# A nanobody against methylmalonyl-CoA epimerase

This site on methylmalonyl-CoA epimerase poses a mixed chemical problem. A binder must cover a leucine and a glycine-rich strand that offers mostly backbone, while satisfying acidic and basic side chains nearby. Structures and binding changes alike are computed here, not measured in the lab.

Target: MKIVKIDHIGIAVRALDEIDPALRELLAASGVPHEEVVEDQGVKTTSYRAGESGLEFLETLDEENGPVAKYLAKRGPGLHHVCLRVDDLEETLAHLKERGVQLIDEKPRLGAGGCRIAFIHPRSAGGILIELSAPAS

Starting nanobody: EVQLVESGGGLVQPGRSLTLSCAASGFTFSSYVMGWYRQAPGKQRELVAAIDGGRTDYADSVKGRFTISRDNAKNSIYLQMNSLRPEDTALYYCAAAPRHSSPGPYWGQGTQVTVSS

Numbering is sequential along each chain, and residues are the binder's unless marked as the target's. Each variant is compared with its parent, the best design so far.

## CDR2 and its neighbours in CDR1

Let's talk about S31G+D57Y+Y58L: it is predicted to hurt binding. In the parent, S31 hydrogen-bonds to the backbone of target V37, while the D57 carboxylate and Y58 backbone both engage target R116. The variant has no reliable pose. Removing the salt bridge is a plausible cost, but the substitutions cannot be separated.

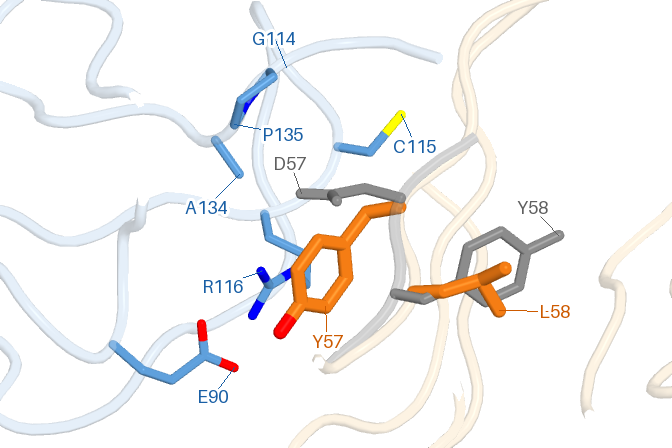
D57Y and Y58L on the parent's pose near target E90, C115 and R116, with old side chains gray, new ones orange and target residues blue. These views use one predicted model apiece and draw its polar contacts as dashes; some don't hold up in repeat predictions, and the text doesn't count them.

In a word, the prediction for F27H is worse. F27 makes no lasting target contact and the variant cannot be placed with confidence, so contacts offer no explanation.

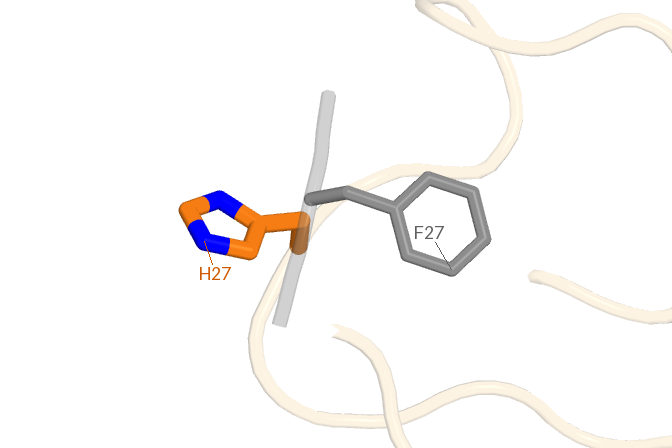
F27H on the parent's pose, with no target residue close enough to draw.

Per the model, A50M probably lowers affinity. A50 rests against target C115. Methionine may not be accommodated in this parent, though without a dependable pose that is a guess.

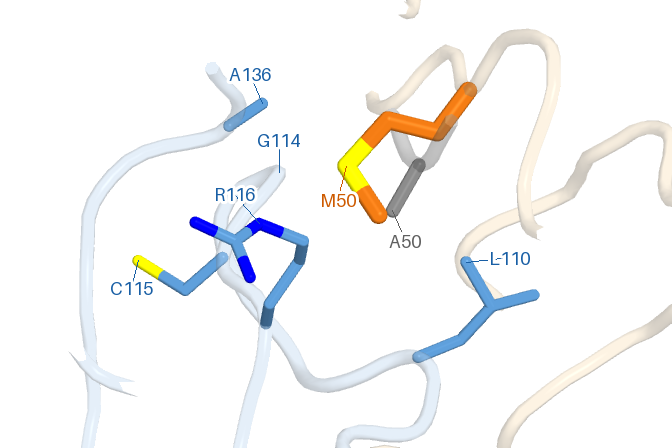
A50M beside target L110, G114, C115 and R116.

Compared with the parent, G53N+R55K+P105L gives far tighter predicted binding and is carried forward. P105 only grazes target L110, whereas L105 lies against target R109 and L110. K55 gives up arginine's hydrogen bond to the target G113 backbone but escapes the like charge of target R85. Position 53 makes no steady contact either way. Elsewhere, F27 and Y32 settle against target D40, and A50 leaves target C115. Added nonpolar burial is an attractive explanation, but the credit belongs to the set.

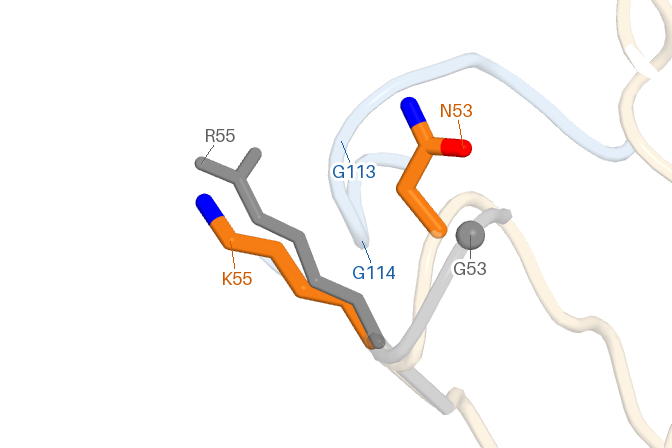
R55K and G53N near target G113 and G114, with the old binder laid onto the new pose.

The predicted change in binding for Y58S is a decrease. The Y58 backbone hydrogen-bonds to target R116, while serine holds no steady contact. Since serine has the same backbone, I infer that the ring helps position this segment.

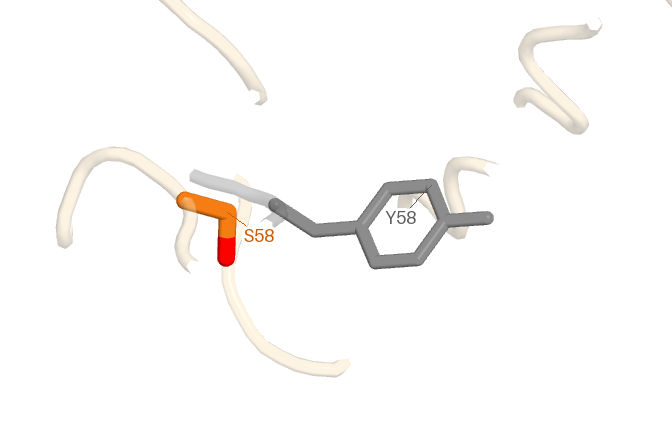
Y58S, with no target residue within drawing range.

## CDR3 and the flank of CDR2

Carrying D57N+R99P+H100F, the nanobody is predicted to bind far more weakly, and no trustworthy pose emerges. In the parent, D57 and R99 form salt bridges with target R116 and E36 respectively, and H100 hydrogen-bonds to target Q41. Stripping both charges and the imidazole together probably removes too much polar complementarity.

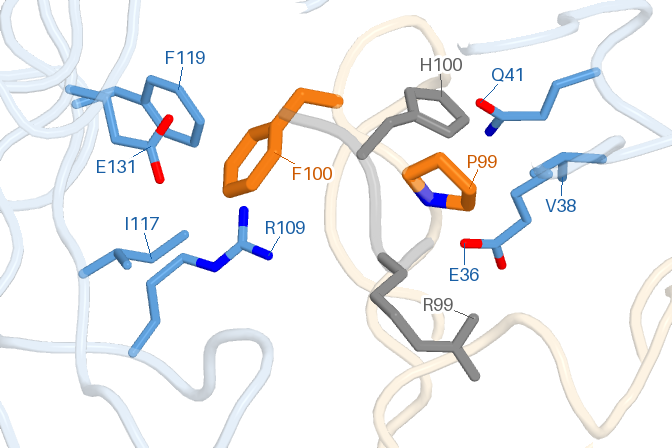
H100F and R99P on the parent's pose near target E36, V38 and Q41.

Consider S102Y: it hurts predicted binding badly. The backbone hydrogen bond to target R109 survives and the ring reaches target L58, but the pose shifts, and F27 and Y32 lose their packing against target D40. Making room for tyrosine seems to cost contacts elsewhere.

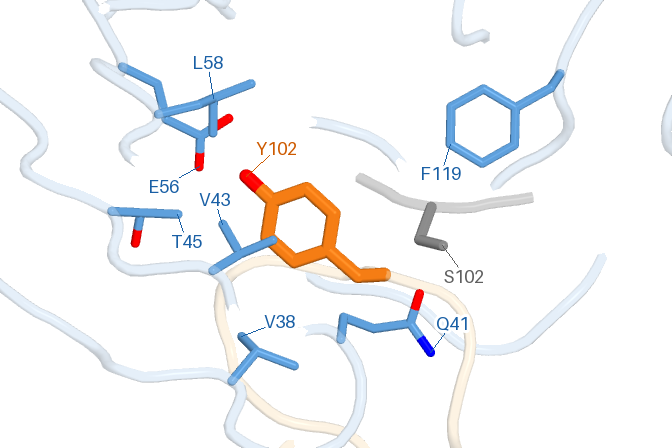
S102Y among target Q41, V43, T45, E56 and L58.

If I had to sum up the prediction for Y58A, I'd say worse. Like serine, alanine loses the backbone bond to target R116, and D52 again parts from target A112. With polar and nonpolar replacements behaving alike, the missing ring is the likely cause.

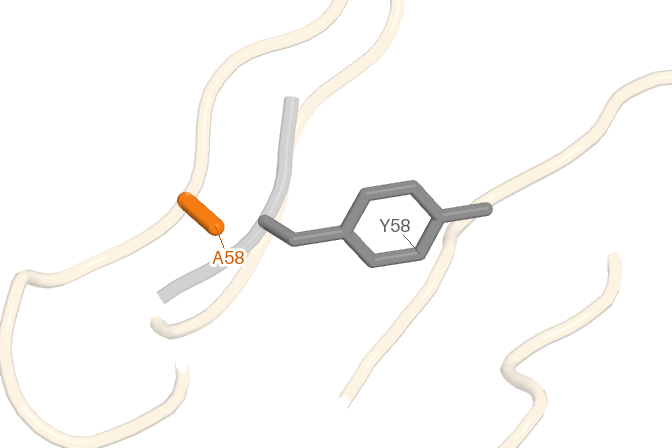
Y58A, with no target residue near enough to show.

According to the model, A97V+S101F+S102P probably reduces affinity. S101 hydrogen-bonds to target H8, H81 and E131, a network that phenylalanine trades for nonpolar contact with target L58, P67 and V68. P102 meets target F119 but lacks serine's backbone bond to target R109, while V97, like alanine, touches target L110. The new packing apparently does not repay the lost hydrogen bonds.

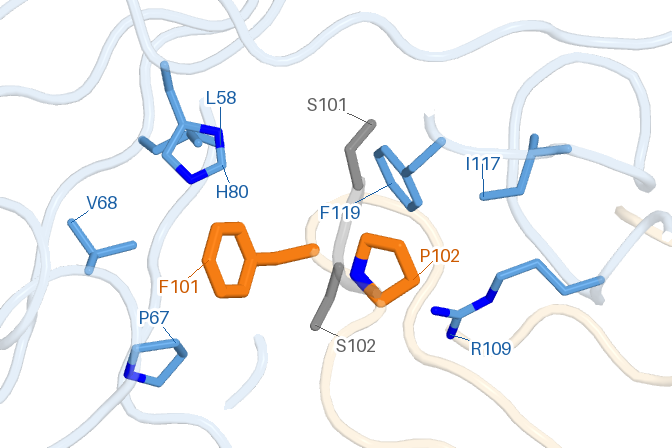
S101F and S102P near target L58, P67, V68, R109 and F119.

## Around target L110 and out to CDR1

Set against the present parent, A50M produces tighter predicted binding and is kept. Alanine now only brushes target L110, whereas methionine spans target L110, G114, C115 and R116, and D57 gains hydrogen bonds to target S137. The same substitution fares worse in the starting design, so G53N+R55K+P105L presumably leaves a gap that a long, flexible side chain can fill.

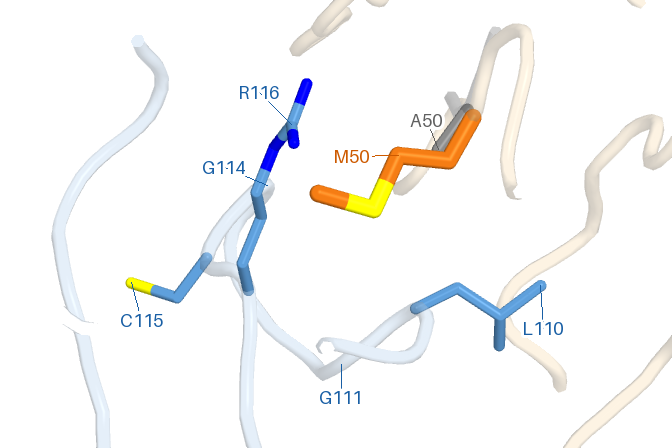
A50M beside target L110, G111, G114, C115 and R116.

For F27H, the computed change in binding is again a decrease. Both rings lie against target D40, so the contacts do not explain it. Phenylalanine may simply support CDR1 better.

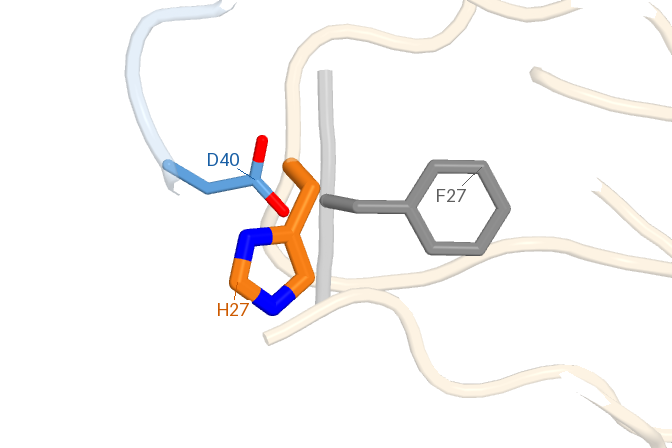
F27H beside target D40.

With A97N, the nanobody is expected to bind far more weakly than its parent. Alanine scarcely reaches target R109 and L110, while asparagine presses against that leucine and hydrogen-bonds to its backbone. However, P103 loses target I104 and L129, suggesting that the new bond comes at the price of displacing CDR3 from a hydrophobic patch.

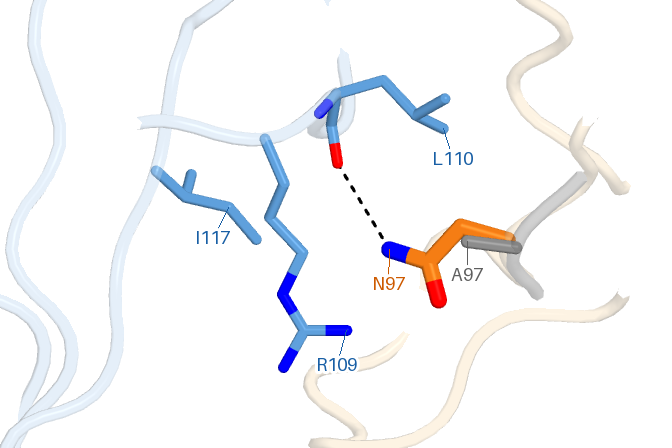
A97N near target R109, L110 and I117.

Let's turn to M50A+K55R+L105E: it greatly harms predicted binding. Alanine surrenders most of methionine's packing, and Y58 loses its bond to target R116. E105 still lies along target R109 but swaps packing on target L110 for a hydrogen bond to its backbone, while R55 bonds to the target G113 backbone. These polar gains seem a poor exchange for nonpolar cover.

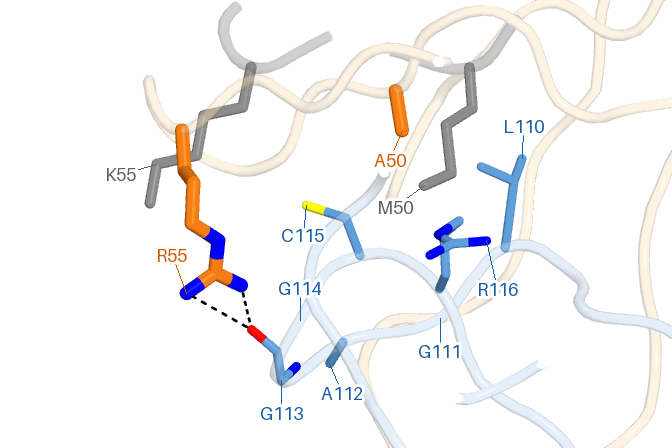
M50A and K55R along target L110 through R116.

Summed up briefly, the prediction for T28Y+V33Y+P103W is far worse. In the parent, T28 skims target E39 and D40, V33 sits on target L110, G111 and A112, and P103 nestles against target I104, F119 and L129. The variant has no credible pose. I suspect crowding, without knowing which ring is responsible.

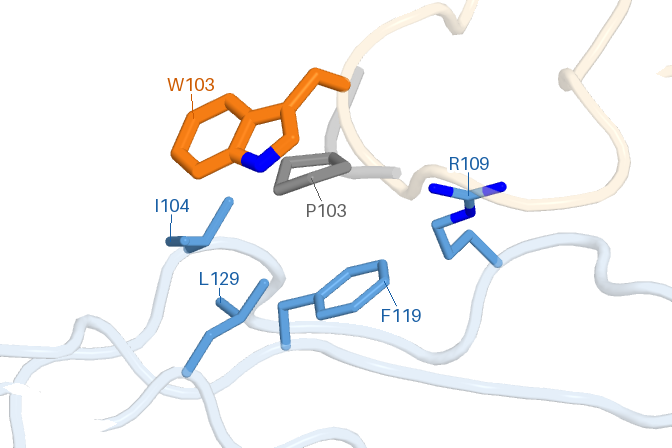
P103W on the parent's pose among target I104, R109, F119 and L129.

## The polar rim

Per the model, K55R probably leaves affinity about the same, and the parent keeps lysine. Either cation rests against target G113. This suggests that the loss with M50A+K55R+L105E comes from position 50, position 105 or both.

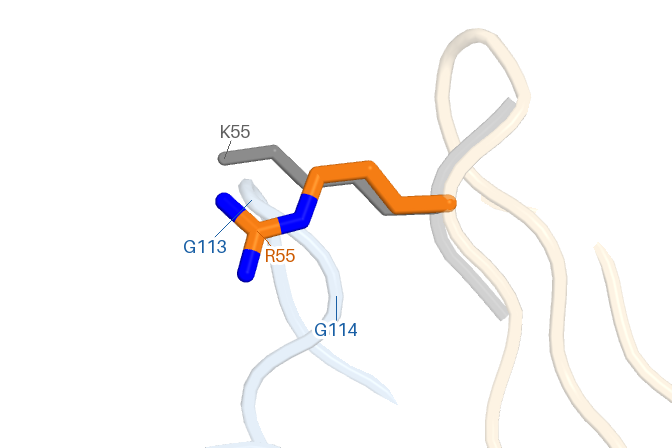
K55R beside target G113 and G114.

Relative to the parent, G104D yields tighter modelled binding and is carried forward. Glycine grazes target R109, and aspartate makes only glancing contact with target Q41 and R109. The P103 backbone, however, gains a hydrogen bond to target R109, and S101 gains one to target H8. Aspartate may restrain the loop or complement the arginine's charge.

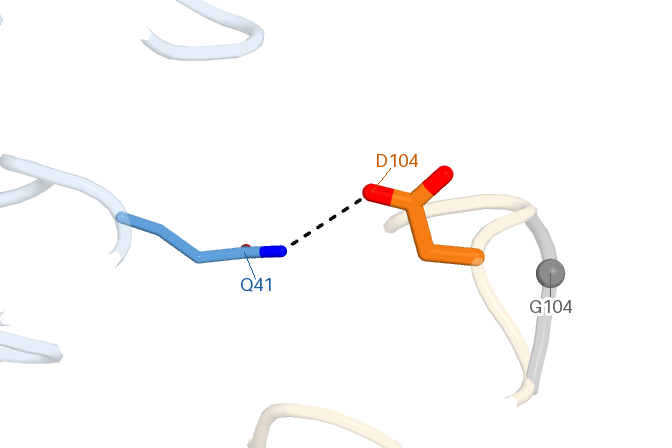
G104D near target Q41.

The predicted change in binding for Y32F+D104G+Y106F is a large decrease. F32 keeps target V38 but loses tyrosine's packing and hydrogen bond with target D40, and F106 loses the bond to target Q41. With glycine back at 104, the bond from P103 to target R109 is also gone. The reversion probably contributes, and the missing hydroxyls may add to the cost.

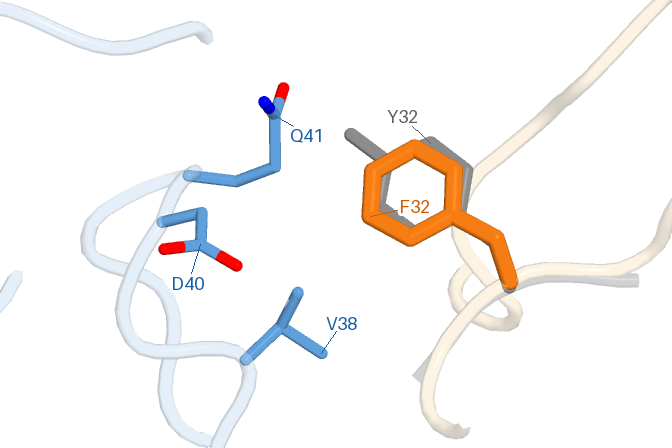
Y32F near target V38, D40 and Q41.

## The whole interface

The best design carries A50M+G53N+R55K+G104D+P105L. It is predicted to bind far better than the start, with a confidently modelled interface.

Final nanobody: EVQLVESGGGLVQPGRSLTLSCAASGFTFSSYVMGWYRQAPGKQRELVAMIDNGKTDYADSVKGRFTISRDNAKNSIYLQMNSLRPEDTALYYCAAAPRHSSPDLYWGQGTQVTVSS

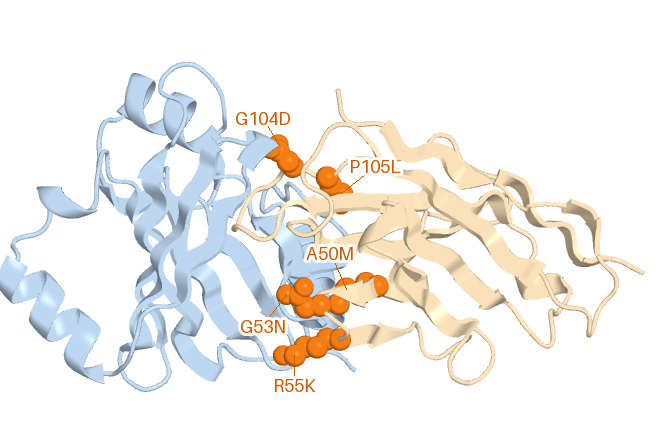
The final complex, with the target pale blue, the binder pale orange and side chains that differ from the start as orange spheres.

The predictions favor nonpolar cover around target L110, supplied by V33, Y37, L47, M50 and L105, although methionine helps only once G53N+R55K+P105L is present. Around that core they favor matched polar partners: D57 for target R116, R99 for target E36, Y32 for target D40, H100 and Y106 for target Q41, and S101 for target H8, H81 and E131. The evidence for those pairings comes from combined substitutions.

Single substitutions support phenylalanine at 27, tyrosine at 58, alanine at 97, serine at 102 and aspartate at 104, while 55 accepts lysine or arginine. The predictions disfavor adding large rings at the CDR3 tip, stripping polar groups from the rim, and gaining a hydrogen bond at the expense of hydrophobic packing.